Our target is a peptidase S26 domain-containing protein from Selenomonas, possibly just one domain of it: MRITRRFYIWSALWLYVFLVVNPLHLQMPTLIYMNTTASLPIGLYLAIPGFAVRDGDIVAYEQDEDVMETVRHNGWLPNDADPAFIKYAAIEGGFYEVDPDLRFSVNGKLIGYAMTGDGKGHTMTPRCGFYEIEQGQFLPYTYAARSYDGRYTGTISTDRIYSRVIPLLTK

And here is the nanobody we start from: QVQLVESGGGLVQSGDSLRLSCTASGRTFSPDAMGWYRQAPGKRRELVADILYDGDAGYADSVKGRFTISRDNTKDTVYLQMNSLKPEDTAVYYCNAQDYREEENYWGKGTQVTVSS

Folding the sequences together gives this model.
Amino acid sequence: MRITRRFYIWSALWLYVFLVVNPLHLQMPTLIYMNTTASLPIGLYLAIPGFAVRDGDIVAYEQDEDVMETVRHNGWLPNDADPAFIKYAAIEGGFYEVDPDLRFSVNGKLIGYAMTGDGKGHTMTPRCGFYEIEQGQFLPYTYAARSYDGRYTGTISTDRIYSRVIPLLTK
Amino acid sequence: QVQLVESGGGLVQSGDSLRLSCTASGRTFSPDAMGWYRQAPGKRRELVADILYDGDAGYADSVKGRFTISRDNTKDTVYLQMNSLKPEDTAVYYCNAQDYREEENYWGKGTQVTVSS
């Protein structure tokens, strides 16, 4: 009993020291992502790194800095926030469109409507047109009406994807 | 099969109030979001207001301060209280419900609101 408990205590201590010191200089990938916005079900998402992103998968990604500048300027996020974004991804070989009636579609499926303002005095500019998703790019989108996604910002480099994620504990 | 049934539309005069309601039926879970869109003749369909399951509401600039959205999660019903109506509010008002798990948007058939001078 004492030997077993002491073994677990020592193992936990060395695991903690190993993680803090990181003597092998390992990159520790994030395994759990939190979605706090209503654009997807709020909750926890499990990272599944090393799996190829397929069309319509949910991804955690780093937003482009020029988009983040707009997000912070409009007060949609705190100025010191730099969260991973969680959205569906349409992949290369697909299409997206915002037509003159502001209908937003991805691969021919109507996703929703783009807006010209956020209801708080900030202008949003729909990316009107028909676009193909090029190699090395993905289009972030959700079904939520207030999603600030590819209908305004277009595609993002796939290099910015941290991981494909799946819902773990969501509302 | 999910159905959205709007009610409360009609003809009113400028400055009047009107209350729209929309009930979602035929599903096992409450919608994650419900809301109202409108489309005037020759105009684009636009978001008027939406409300999340927890009561977080958003409004278009053109209606902010005059319209109030609310929902009753026990009845899966969304309401739009429209005060100080103007002729430019004349449109067909469409109910919308969103189900994030099924990745679906549901739309009502619309209800006409006409505001005369």

The site combines strands, carrying the target's Tyr88, Lys109 and Tyr113, with loops that include Ala38 to Pro41, Met115 to Gly121, and Tyr143 to Arg146. Numbering runs sequentially along each chain, with no antibody scheme.

Every structure and outcome here is a computer prediction from a modelled interface, not a measurement. We compare each mutant with the best design so far, which we call the reference.

## Y100W

We begin in CDR3 with Y100W, and the result is a large predicted gain. The starting nanobody has no reliable placement on the target. Now Trp100 lies against the target's Ala38, Ser39, Leu40, Pro41 and Ala144, while its backbone hydrogen-bonds to Tyr88. The broad indole ring probably covers this mostly nonpolar patch better than tyrosine can. This mutant becomes the reference.

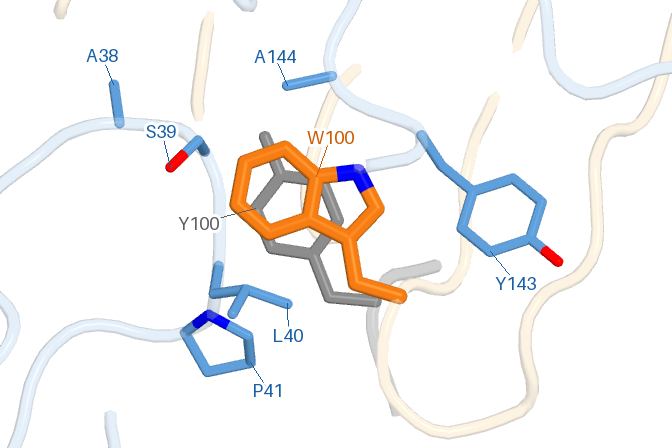
Y100W, with the old side chain gray, the new one orange, and target residues Ala38 to Pro41, Tyr143 and Ala144 blue. The close-ups each come from a single predicted structure, whose polar contacts are dashed; the description keeps to bonds found in a majority of the models.

## Q98Y

Nearby in CDR3, Q98Y gives a predicted loss. Gln98 rests on the target's Tyr143 and hydrogen-bonds to its backbone. Tyrosine touches both Tyr143 and Ala144 but drops that bond. Although contacts appear elsewhere, the binder's Trp100 leaves the target's Ala38 and Ser39, so the bulkier ring may be displacing the loop.

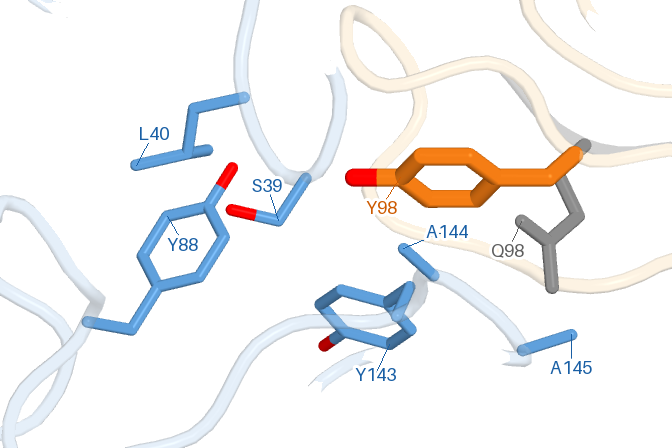
Q98Y beside target residues including Tyr88, Tyr143 and Ala144.

## D32M/D50V

Pairing a CDR1 swap with one in CDR2, D32M/D50V brings a large predicted loss. Asp32 has no consistent partner, but Asp50 forms a salt bridge with the target's Arg146. With both acids made hydrophobic, the nanobody no longer docks convincingly. We might suspect the missing bridge, though this mutant cannot separate the two swaps.

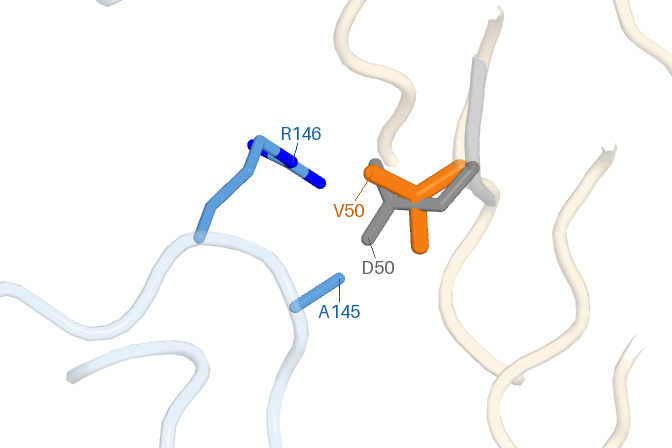
D50V laid onto the earlier design's pose, near target Ala145 and Arg146.

## D50G

What about D50G alone? Again the predicted loss is large, and the placement uncertain. Glycine has no side chain to lean on the target's Arg146 or pair with its charge, and it may also loosen the backbone. So removing Asp50 is enough to unsettle the modelled complex.

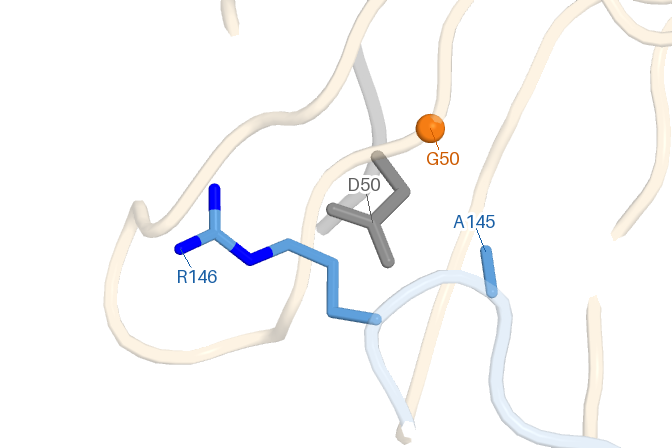
D50G with target Ala145 and Arg146.

## D32Y

Back in CDR1, D32Y comes out as a predicted loss. Tyrosine reaches the target's Pro41, where aspartate makes no lasting contact. But two hydrogen bonds disappear, from the binder's Asp56 backbone to target Arg146 and from its Glu103 to target Tyr143. The added contact seems not to repay that disturbance.

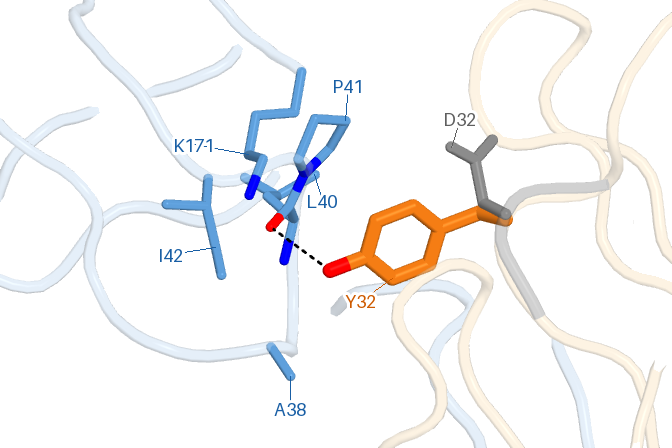
D32Y near target residues including Leu40, Pro41 and Ile42.

## W100I

With W100I in CDR3, we see a large predicted loss. Isoleucine still meets the target's Leu40, Pro41 and Ala144, but gives up Ala38, Ser39 and the backbone bond to Tyr88, and other contacts rearrange. Since tyrosine also does poorly here, the patch appears to need tryptophan's size and shape, beyond simply something greasy or aromatic.

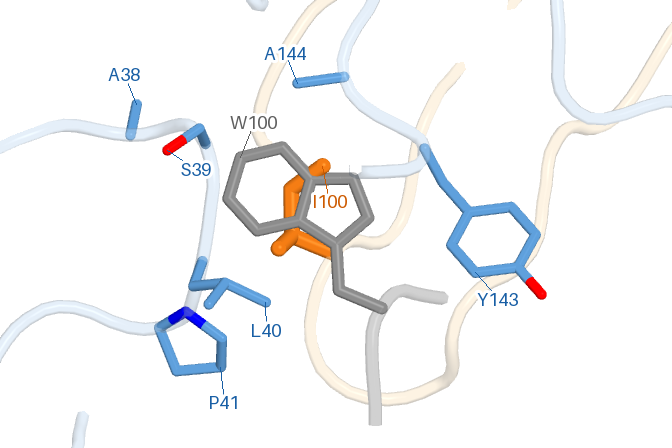
W100I against target Ala38 to Pro41, Tyr143 and Ala144.

## D56K/Y59R

Next come two CDR2 swaps, D56K/Y59R, which together produce a predicted loss. Asp56 holds the target's Arg146 through a salt bridge and a backbone hydrogen bond, and lysine keeps neither. Tyr59 only grazes the target's Gly119, while arginine brushes both Gly119 and Arg146. Extra positive charge beside an arginine is plausibly unfavorable, but we cannot assign the cost to either swap.

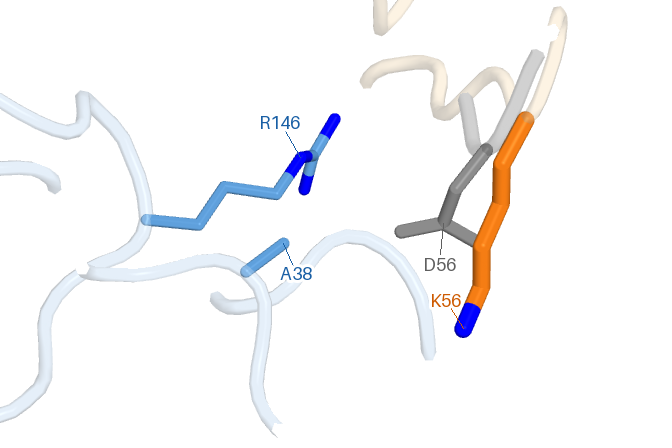
D56K with target Ala38 and Arg146.

## D50E/E103Y

D50E/E103Y alters CDR2 and CDR3 at once, for a large predicted loss. In the reference, Asp50 pairs with the target's Arg146, while Glu103 lies against its Tyr88 and Tyr143 and hydrogen-bonds to the latter. The mutant has no dependable docked arrangement, so contacts cannot tell us whether the longer acid, the new ring or both are responsible.

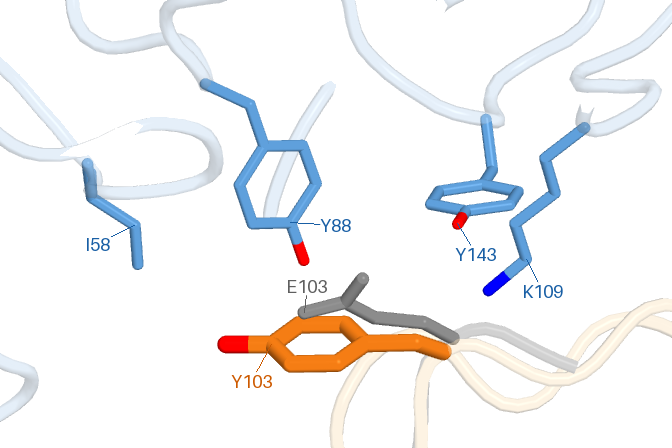
E103Y among target Ile58, Tyr88, Lys109 and Tyr143.

## N105W

Toward the end of CDR3, N105W leads to a predicted loss. Asn105 hydrogen-bonds to the backbone of the target's Ile111, and tryptophan trades that for packing against Ile111 and Gly112. The binder's Gln98 also loses its bond to target Tyr143. A small polar group probably suits this exposed strand backbone better than a large ring does.

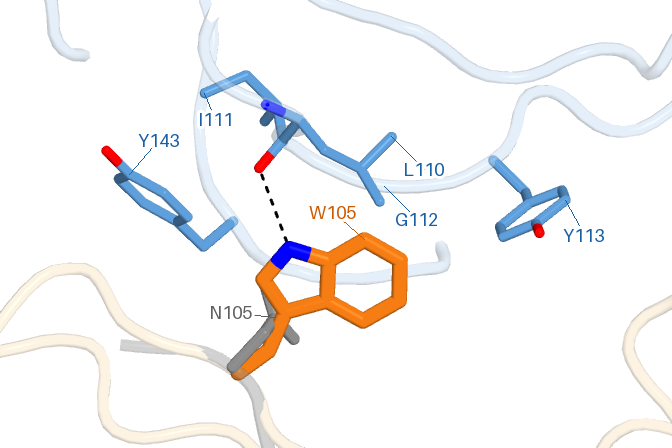
N105W alongside target Leu110 to Tyr113 and Tyr143.

## L52Q

The CDR2 swap L52Q is also a predicted loss. Leucine and glutamine both touch the target's Ala38, so the contacts do not explain it. Perhaps a nonpolar side chain is simply a better neighbor for alanine's methyl group.

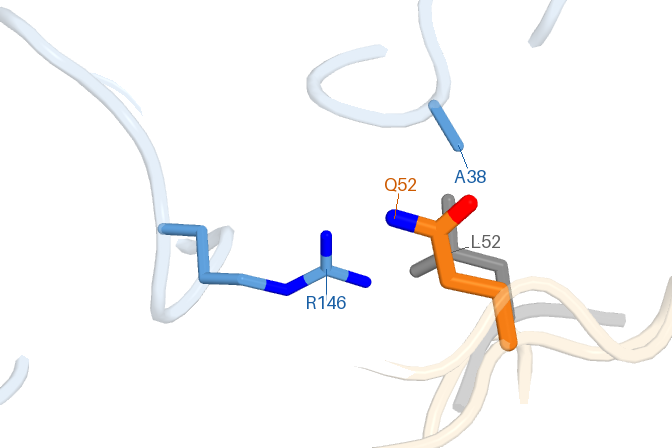
L52Q with target Ala38 and Arg146.

## E103R

Reversing a charge in CDR3, E103R yields a predicted gain. Arginine keeps glutamate's packing against the target's Tyr88 and Tyr143, along with the backbone bond to Lys109. It now bonds to Tyr143 through its own backbone, and adds a hydrogen bond to the backbone of target Gly56. A long side chain that donates hydrogen bonds seems to fit here, even though the binder's Asp56 loses its backbone bond to Arg146. We carry E103R forward with Y100W.

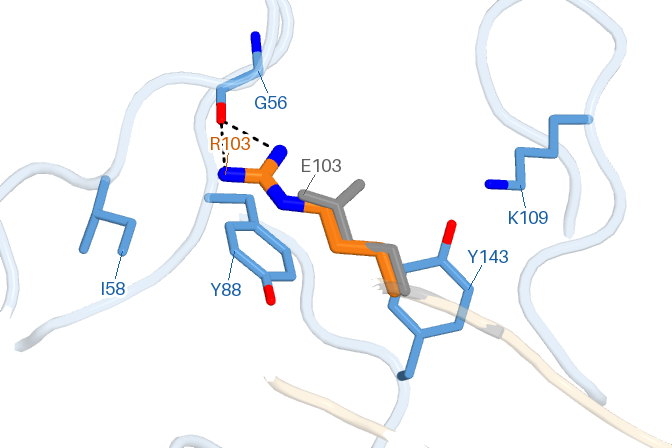
E103R among target Gly56, Ile58, Tyr88, Lys109 and Tyr143.

## R103K

R103K keeps that positive charge, and shows a predicted loss. Lysine has all the same partners as arginine, which leaves the difference unexplained. Arginine's flat guanidinium may sit better by the target's two tyrosines; charge alone does not appear sufficient.

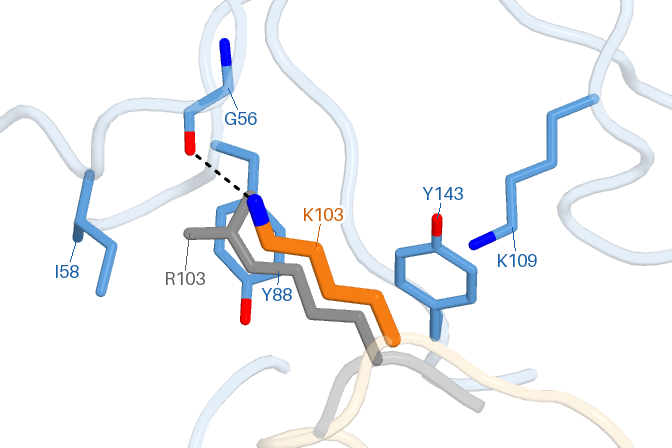
R103K among target Gly56, Ile58, Tyr88, Lys109 and Tyr143.

## G58F/Q98E

Now take G58F/Q98E, in CDR2 and CDR3: a predicted gain. Gly58 hardly reaches the target's Arg146, whereas phenylalanine spreads across Met115, Asp118, Gly119 and Arg146. Gln98 engages the target's Tyr143, whereas glutamate touches Ala144 and hydrogen-bonds to the Ala145 backbone.

Elsewhere, the binder's Glu104 gains a salt bridge to target Lys109 and its Asp56 recovers the backbone bond to Arg146, while a few other contacts go. Filling the space beside glycine is an attractive explanation, but neither swap is tested alone. Both join the reference.

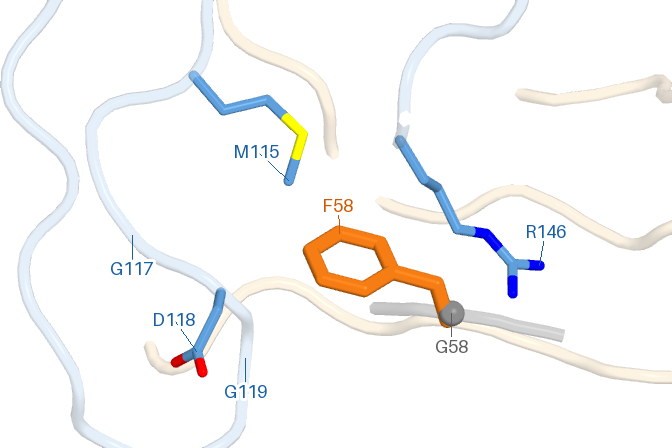
G58F beside target Met115, Gly117, Asp118, Gly119 and Arg146.

## D50E

On this background, D50E leaves predicted binding about the same. Glutamate preserves the CDR2 salt bridge to the target's Arg146, although the binder's Leu52 packing and Asp56 backbone bond to that arginine lapse. This casts suspicion on E103Y in the earlier pair, with the caution that the reference has changed since. We keep Asp50.

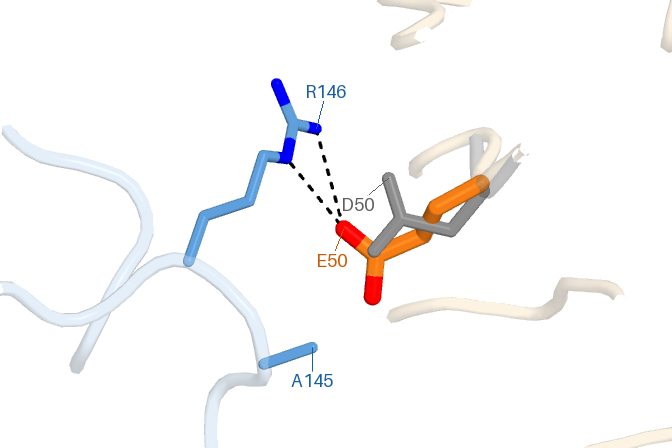
D50E with target Ala145 and Arg146.

## R101Q

In CDR3, R101Q is essentially neutral in the prediction. Arg101 hydrogen-bonds to the target's Thr170 and the backbone of Lys171, while glutamine finds no steady partner. Bonds to a possibly mobile chain end may be worth little, or a new one from the binder's Asp61 to target Gly121 may compensate. The reference stays as it is.

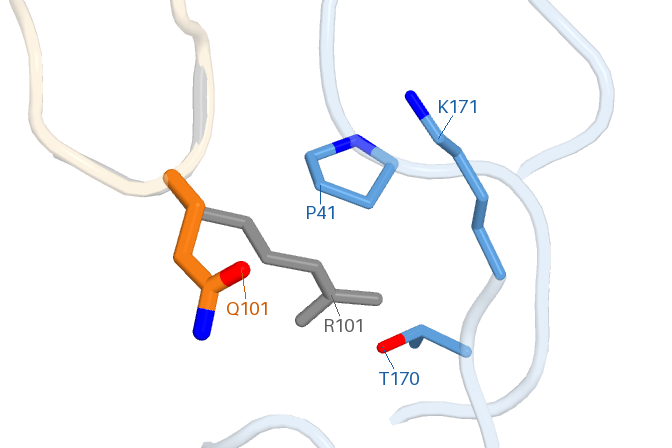
R101Q near target Pro41, Thr170 and Lys171.

## What this target wants

Our best design carries G58F/Q98E/Y100W/E103R, with a confidently modelled interface and a large predicted gain over the start: QVQLVESGGGLVQSGDSLRLSCTASGRTFSPDAMGWYRQAPGKRRELVADILYDGDAFYADSVKGRFTISRDNTKDTVYLQMNSLKPEDTAVYYCNAEDWRERENYWGKGTQVTVSS

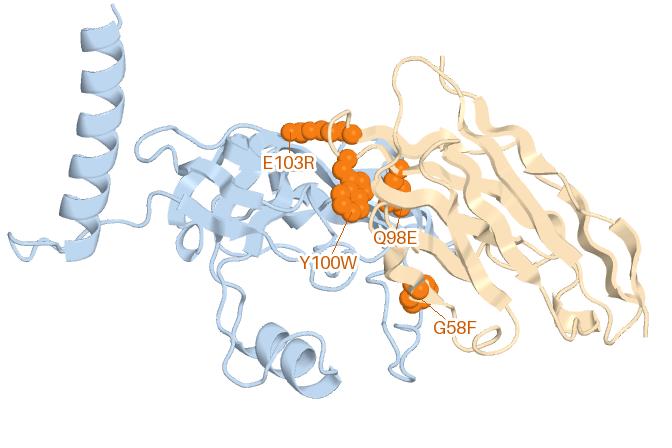
The whole final complex, with the target pale blue, the binder pale orange and the side chains that differ from the start as orange spheres.

So what do the predictions favor? In CDR3, they favor tryptophan at 100, covering the target's Ala38 to Pro41 loop, and arginine at 103, against its Tyr88 and Tyr143. At binder positions 98 and 105, they prefer polar side chains that hydrogen-bond to target backbone.

In CDR2, they favor an acid at 50 facing the target's Arg146, with either length serving in the final background, and leucine at 52. The binder's Asp56 and Phe58 surround the same arginine, though their support, like that for Glu98, comes from paired swaps. Framework residues Tyr37, Arg45 and Trp107 meet the target's Tyr113, but remain untested.

The predictions argue against stripping acids or adding positive charge near the target's Arg146, against shrinking the binder's Trp100, and against bulky rings at binder positions 32, 98 and 105, where new packing comes at the expense of existing hydrogen bonds.